Engineer: A phenylalanine near the end of the chain is the only aromatic residue in this site. The target is a DUF433 domain-containing protein from Gammaproteobacteria: MVEIQNEIRGGVPVLKGTRIPVAKILAELTEDMTLTDIAKDYNINVQQVRMFIEGLAILLDRSFQS

The starting binder is an antibody Fv: VH: EVQLVESGGGLVQPGGSLRLSCAASGFNFRLAIMHWVRQAPGKGLEWVAEFLPIADKSYYADSVKGRFTISADTSKNTAYLQMNSLRAEDTAVYYCARARMSIDGDRLIVTIAYWGQGTLVTVSS VL: DIQMTQSPSSLSASVGDRVTITCRASQSVGNNVAWYQQKPGKAPKLLIYSASKLQSGVPSRFSGSRSGTDFTLTISSLQPEDFATYYCQQYRRGISTFGQGTKVEIK

Structure prediction before any mutation:
Amino acid sequence: MVEIQNEIRGGVPVLKGTRIPVAKILAELTEDMTLTDIAKDYNINVQQVRMFIEGLAILLDRSFQS
Amino acid sequence: EVQLVESGGGLVQPGGSLRLSCAASGFNFRLAIMHWVRQAPGKGLEWVAEFLPIADKSYYADSVKGRFTISADTSKNTAYLQMNSLRAEDTAVYYCARARMSIDGDRLIVTIAYWGQGTLVTVSS
Amino acid sequence: DIQMTQSPSSLSASVGDRVTITCRASQSVGNNVAWYQQKPGKAPKLLIYSASKLQSGVPSRFSGSRSGTDFTLTISSLQPEDFATYYCQQYRRGISTFGQGTKVEIK
């Protein structure tokens, strides 16, 4: 499960369980890097990157339910 | 429900400035990829700018680079388009839009999925 | 910037016709292509994303396909509500580009 958390210092969101800024991952993906490239660069699992993007898509496209 | 409401359009003289606003609701604005797209009367769609609020990162079409600045106030869920040094060819309806992200194979797909109603900017003497 | 060359610029068709609209990208964009429908006075509406995936709520008579840098939108049996202008759009490296549009008119 991927969750976006506030950064401990400066309030920067990071990928859960890492110190990798969410902003940097998203910017690199929009700059045409692949999920595999990002996983390699940060020495994390490609599945973590995939789950992060899929989680964002769900959060952005879901209607709020009370 | 995703809602995008543009405002701030109007009549302005060449060389003038105007700031458009886009009030957003129904989604996590900080995590979104926001766009401005314009359409001159009787013409096709022209992409203008993209903004990633979380990364504070922006991209511009060559036609507006150096004259337009996209920004946001995440506390108000509002995006802005500051337009300076306006020209007659900037006359258009300006749409605020939000992307949807998906994955195809090993790459991100970014699709402009949600559109506002548009606001008209007229640049004329 | 990547150019999207859309053809035809306009076409006339009858209800029930099969309509095909094409876009060619000036360089590779993978599947990062979408198709939009726009009616006069309205914002564009997303039809197809990721080159071939149908947006929720869009009728199944709409379909998209890709062959290399050539992208096709097809309407299998044109309906009265399908008379509109259609645009393709690519996304790469933070930059989007639209085709010039195809107006579909009643014959």

How do they meet?

Analyst: Everything said here about structures and outcomes is computed rather than measured. Numbering is sequential along each chain; binder residues carry VH or VL, and all others are the target's. VH loops cover hydrophobic helix residues such as Leu26, Ile53 and Leu60, while both chains bring basic side chains to the acidic pair Glu31 and Asp32.

Engineer: What do VH Tyr59Arg and VH Arg98Lys do together?

Analyst: The tyrosine hydrogen-bonds to Glu31, while VH Arg98 contacts Leu60 and forms a salt bridge with Asp61. The variant ranks level with the start, which stays the running best. A salt bridge appears at Glu31 and one disappears at Asp61, so the changes may cancel.

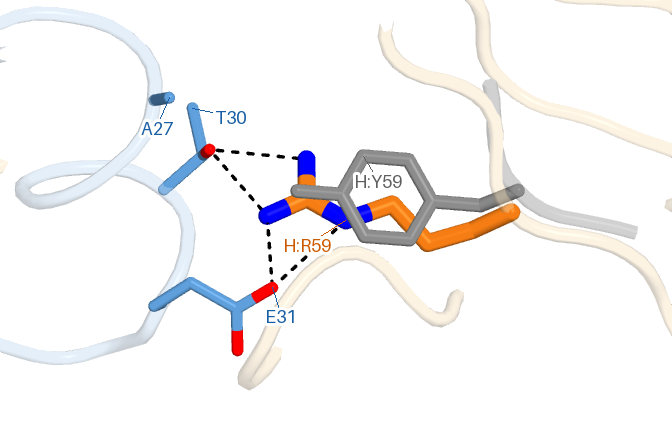
VH Tyr59Arg near Thr30 and Glu31, with the old side chain gray, the new one orange and target residues blue. The close-ups each come from a single predicted structure, whose polar contacts are dashed; the text follows the consensus of the predictions, so the two can differ.

Engineer: And VH Leu52Phe?

Analyst: The leucine, in CDR-H2, rests against Leu26. Predicted affinity holds steady, so the swap is not kept. The ring meets the same residue, apparently trading one hydrophobic contact for another.

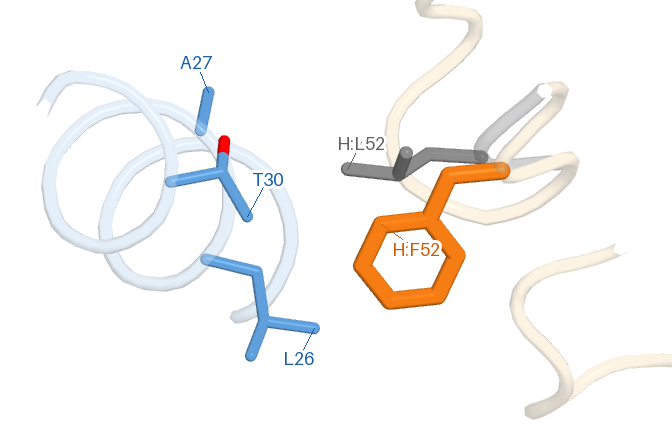
VH Leu52Phe beside Leu26, Ala27 and Thr30.

Engineer: What about VH Ala32Ser with VH Arg98Pro?

Analyst: The alanine only grazes Leu60, and the arginine holds Leu60 and Asp61. This variant ranks higher and becomes the running best. Proline gives up those contacts to lie against Phe64, while serine still just brushes Leu60. This pair alone cannot show which swap helps.

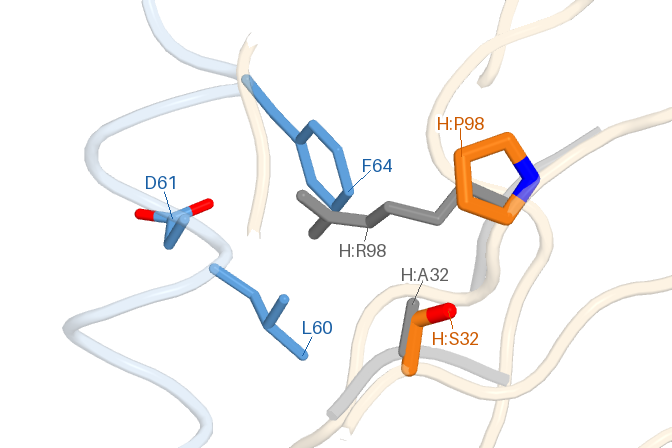
VH Arg98Pro and VH Ala32Ser with Leu60, Asp61 and Phe64.

Engineer: How do VH Phe27Ile and VH Leu31Tyr fare?

Analyst: Both sit in CDR-H1, the phenylalanine against Phe64 and the leucine against Leu56. Predicted affinity falls, and both swaps are dropped. Isoleucine meets Leu60 instead, and tyrosine spreads over Leu56, Leu59 and Leu60. VH Val2 loses Ser63 and Phe64, so the new packing may cost contact at the helix end.

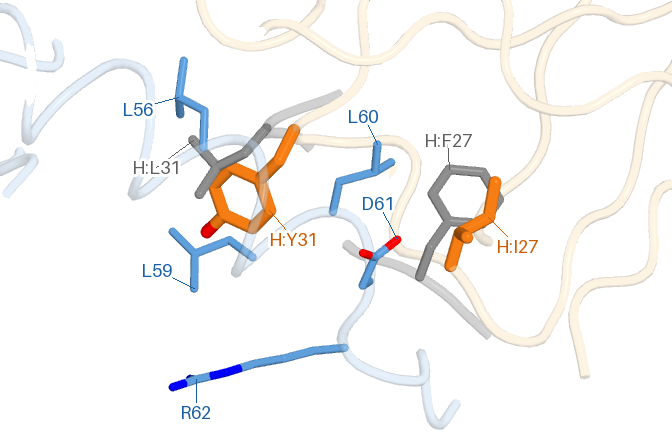
VH Leu31Tyr and VH Phe27Ile near Leu56, Leu59 and Leu60, with the old binder laid onto the new pose.

Engineer: What happens with VH Lys57Asn?

Analyst: The lysine makes a salt bridge with Glu31. The variant ranks lower, so lysine stays. Asparagine scarcely reaches Ala27 or Glu31, which suggests this spot needs length, positive charge or both.

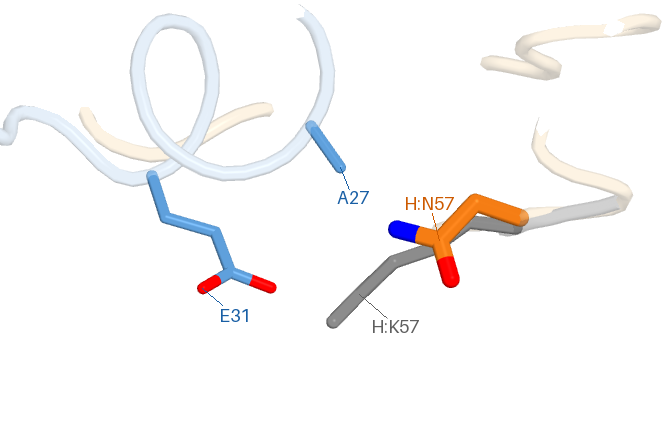
VH Lys57Asn beside Ala27 and Glu31.

Engineer: And VH Ala99Leu plus VH Gly105Glu?

Analyst: In CDR-H3, the alanine lightly touches Phe64, and the glycine's backbone hydrogen-bonds to Arg50. Predicted affinity falls sharply, and the pair is discarded. The variant cannot be placed reliably on the target. Added bulk might disturb the loop, but neither swap can be singled out.

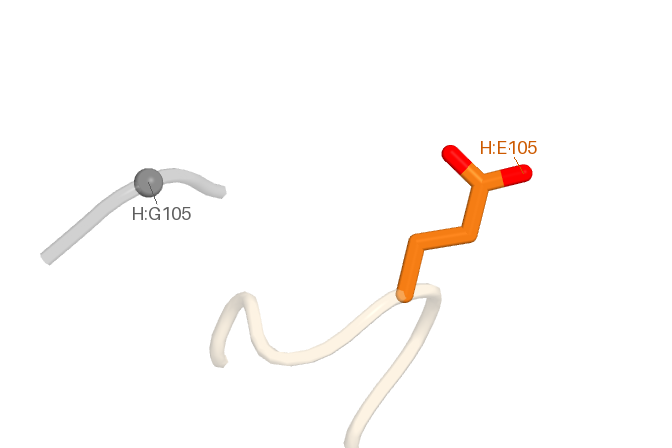
VH Gly105Glu, with the variant laid onto the earlier design's pose.

Engineer: What of VH Ile103Lys with VH Leu108Val?

Analyst: The isoleucine nestles among Leu35, Arg50 and Ile53, and the leucine lies against Leu29 and Thr30. This one ranks far lower and is set aside. Its binding geometry is uncertain. Plausibly, lysine brings positive charge into a greasy patch beside Arg50, or valine is too short to reach its partners.

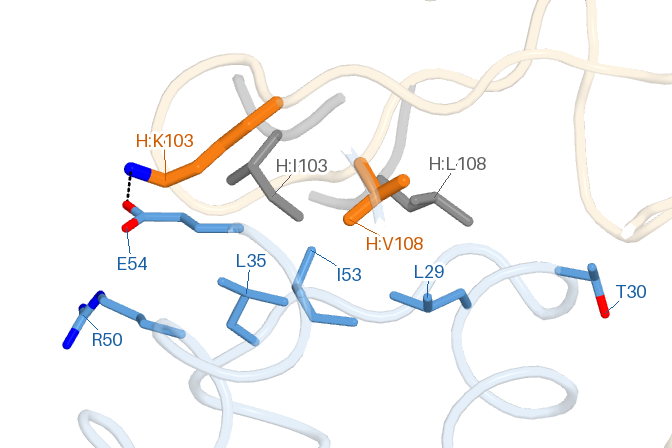
VH Ile103Lys and VH Leu108Val with Leu29, Leu35, Arg50 and Ile53.

Engineer: What does VH Asp106Tyr do?

Analyst: The aspartate sits along Thr34, Leu35 and Thr36, hydrogen-bonding to the backbone of the latter two and to the Thr36 side chain. There is a large fall in predicted affinity, so aspartate stays. No trustworthy pose emerges. A small carboxylate suits the exposed backbone amides at the start of a helix, a role tyrosine probably cannot fill.

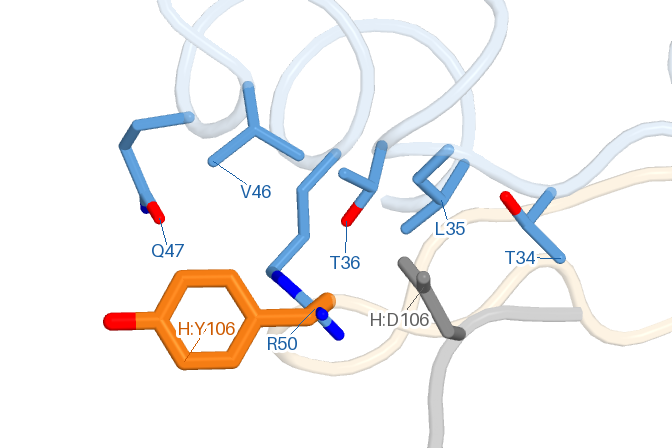
VH Asp106Tyr near Thr34, Leu35, Thr36 and Arg50, with the variant laid onto the earlier design's pose.

Engineer: Suppose the arginine returns, with VH Pro98Arg?

Analyst: The proline leans on Phe64. The ranking hardly moves, and proline is retained. Arginine recovers Leu60 and the Asp61 salt bridge, so either arrangement seems to serve. Since this variant differs from the start only by VH Ala32Ser, the serine likely accounts for the earlier gain, though its contacts don't explain why.

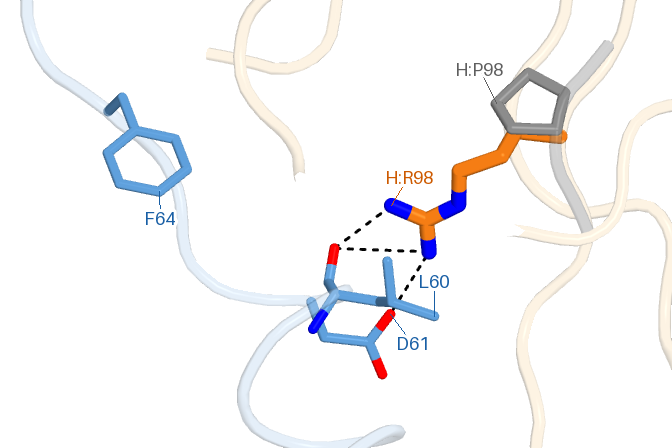
VH Pro98Arg with Leu60, Asp61 and Phe64.

Engineer: On the other chain, how about VL Tyr91Arg?

Analyst: That CDR-L3 tyrosine only skims Thr30. Predicted affinity rises, making this the running best. Arginine hydrogen-bonds to the Thr30 backbone and forms a salt bridge with Asp32, although VH Arg107 loses its own bridge there. A long, positive side chain appears to suit this acidic loop.

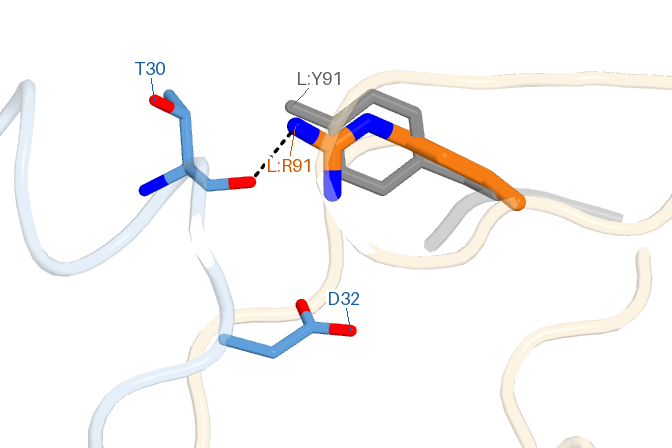
VL Tyr91Arg beside Thr30 and Asp32.

Engineer: What does VH Leu52Phe do on this background?

Analyst: Here the leucine contacts Leu26 and Ala27. The variant ranks about the same and is not adopted. Phenylalanine touches Leu26 and Thr30, while CDR-H1 gains some contacts and sheds others, seemingly an even exchange.

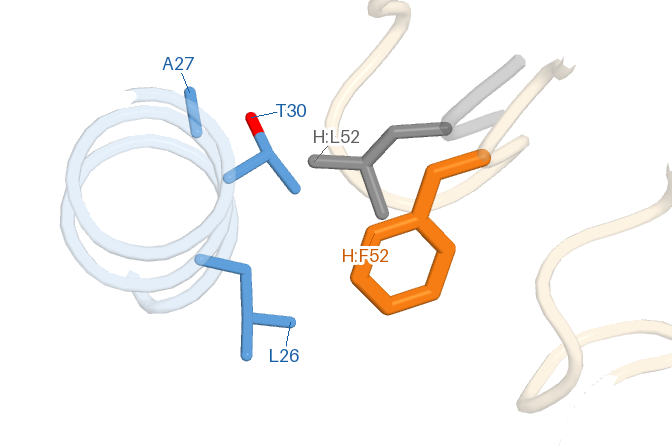
VH Leu52Phe with Leu26, Ala27 and Thr30.

Engineer: And VH Phe27Gln together with VH Arg100Lys?

Analyst: The phenylalanine adjoins Phe64, and the arginine pairs with Asp61. Predicted affinity is essentially unchanged, so the running best stands. Lysine preserves the salt bridge. Glutamine has no lasting hold on the target, but VH Ser32 now reaches Phe64, which may compensate.

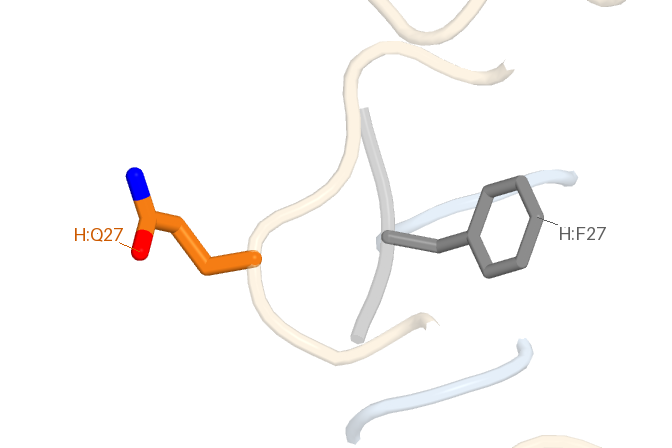
VH Phe27Gln, with the old binder laid onto the new pose.

Engineer: How does VH Ile54Val compare?

Analyst: The isoleucine touches Pro13 and Ala23. The two designs rank alike, and isoleucine stays. Valine keeps only Ala23, suggesting that the Pro13 contact contributes little.

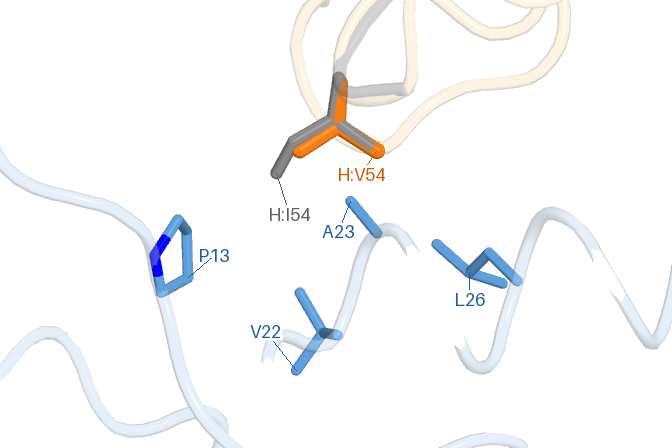
VH Ile54Val near Pro13, Val22, Ala23 and Leu26.

Engineer: What about VH Phe27Met?

Analyst: The ring sits against Phe64. Predicted affinity stays level, and nothing is carried forward. Methionine also reaches Phe64, so that contact does not seem to require an aromatic partner.

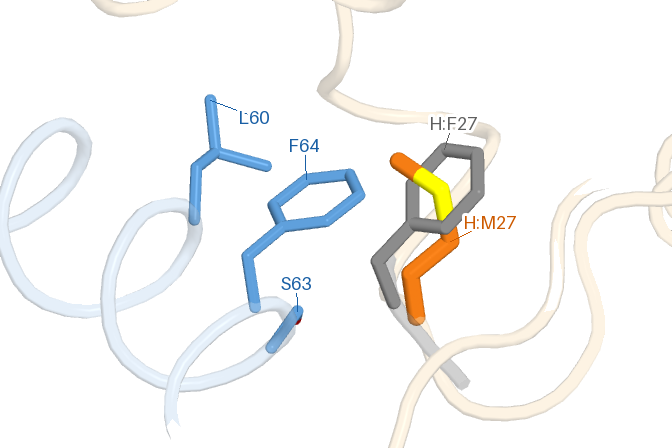
VH Phe27Met with Leu60, Ser63 and Phe64.

Engineer: And VH Leu31Asn with VH Leu52Trp?

Analyst: VH Leu31 contacts Leu56, while VH Leu52 contacts Leu26 and Ala27. The pair ranks lower and is dropped. Asparagine still meets Leu56, and tryptophan covers Leu26 and Thr30. A polar amide may be a poor partner for Leu56, or the indole may be too bulky; the two effects cannot be separated.

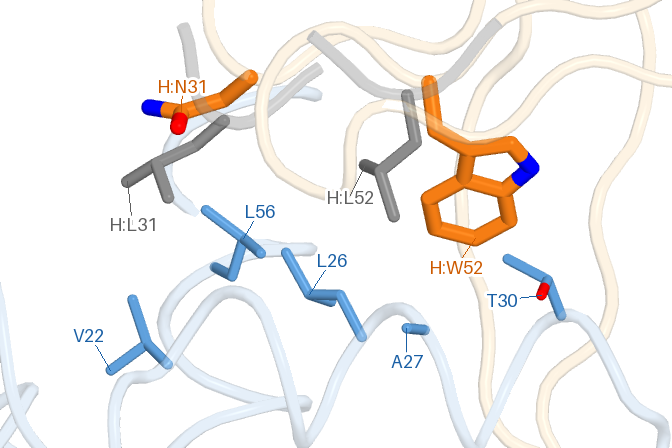
VH Leu52Trp and VH Leu31Asn with Leu26, Thr30 and Leu56.

Engineer: What comes of VH Ile103Ser with VL Arg91Pro?

Analyst: The isoleucine lies among Leu35, Arg50, Ile53 and Glu54, and the arginine engages Thr30 and Asp32. Predicted affinity falls steeply, and neither swap survives. Serine makes only glancing contact, and proline has no stable partner. Lost hydrophobic packing and lost polar bonds could both contribute.

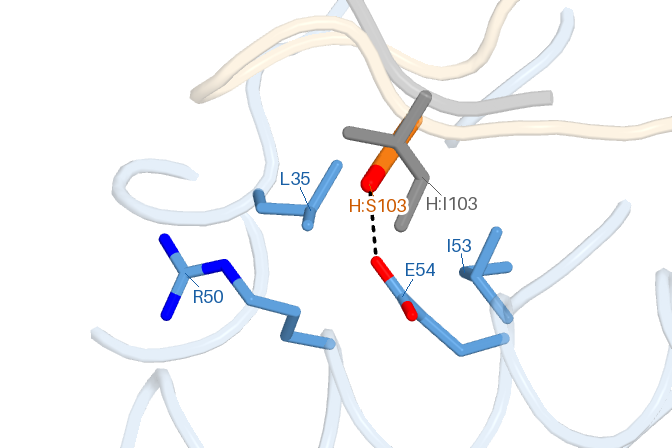
VH Ile103Ser among Leu35, Arg50, Ile53 and Glu54.

Engineer: How about VH Leu52Phe with VH Gly105Asp?

Analyst: The leucine touches Leu26 and Ala27, and the glycine's backbone bonds to Arg50. The variant ranks higher and takes over as the running best. Phenylalanine rests on Leu26, while aspartate makes no consistent target contact. Because VH Leu52Phe alone is neutral, the aspartate probably matters, by itself or with the ring. Attraction toward Arg50 is conceivable, but the contacts don't settle it.

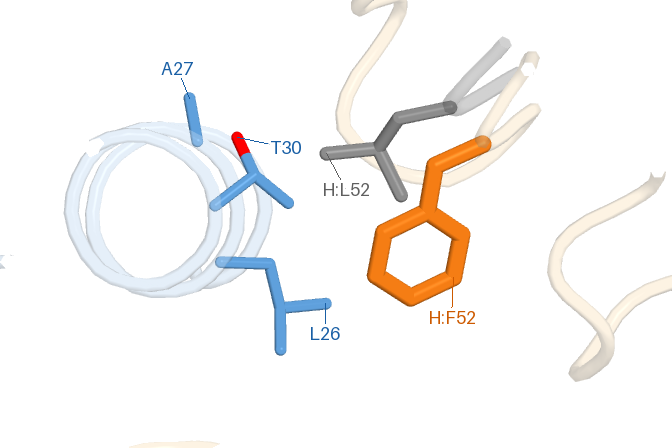
VH Leu52Phe near Leu26, Ala27 and Thr30.

Engineer: And VL Lys53Arg?

Analyst: This CDR-L2 lysine has no regular contact with the target. Predicted affinity is much the same, and lysine stays. Arginine finds no partner either, presumably because the position lies outside the interface.

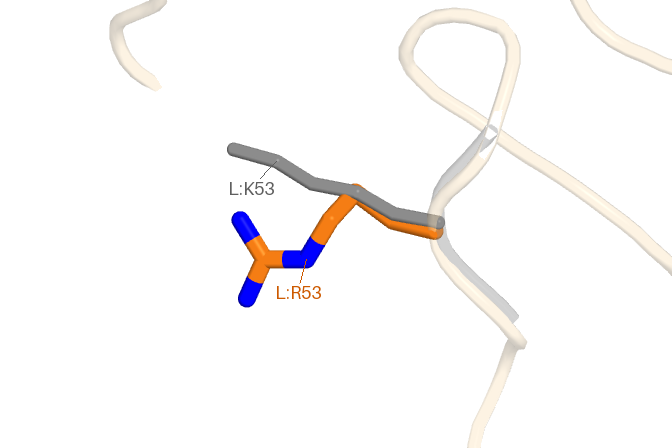
VL Lys53Arg, with no target residue close enough to be drawn.

Engineer: Which design is best overall?

Analyst: The one carrying VH Ala32Ser, VH Leu52Phe, VH Arg98Pro, VH Gly105Asp and VL Tyr91Arg. It ranks far higher than the start, and its interface is predicted with confidence. Its sequence is: VH: EVQLVESGGGLVQPGGSLRLSCAASGFNFRLSIMHWVRQAPGKGLEWVAEFFPIADKSYYADSVKGRFTISADTSKNTAYLQMNSLRAEDTAVYYCAPARMSIDDDRLIVTIAYWGQGTLVTVSS VL: DIQMTQSPSSLSASVGDRVTITCRASQSVGNNVAWYQQKPGKAPKLLIYSASKLQSGVPSRFSGSRSGTDFTLTISSLQPEDFATYYCQQRRRGISTFGQGTKVEIK

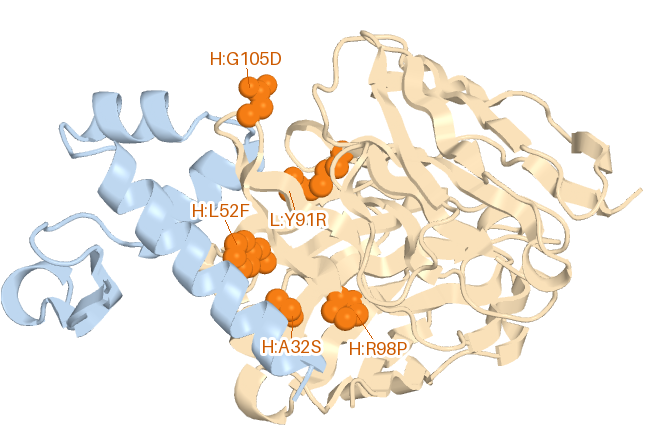
The whole final complex, with the target pale blue, the binder pale orange and side chains that differ from the start as orange spheres.

Engineer: So what does this target want from a binder?

Analyst: The predictions favor a CDR-H3 with a small acidic side chain, VH Asp106, at the helix start around Leu35 and Thr36. They also favor hydrophobic residues at VH 103, against Leu35 and Ile53, and at VH 108, against Leu29, though that evidence comes from paired swaps.

Around Glu31 and Asp32 they favor long, basic side chains such as VH Lys57 and VL Arg91. The latter has no clear contact in the final complex, where VH Arg107 and VL Arg92 pair with Asp32. Leucine or phenylalanine at VH 52 suits Leu26, and arginine or lysine at VH 100 suits Asp61. VH Ser32 and VH Asp105 appear helpful for uncertain reasons, while VH 27, VH 54 and VH 98 allow some variety.

The predictions argue against a bulky ring at VH 106 and a short, neutral residue at VH 57. With less certainty, they also discourage charged or small polar residues at VH 103, replacing VH Leu31 with tyrosine or asparagine, and combining leucine at VH 99 with glutamate at VH 105.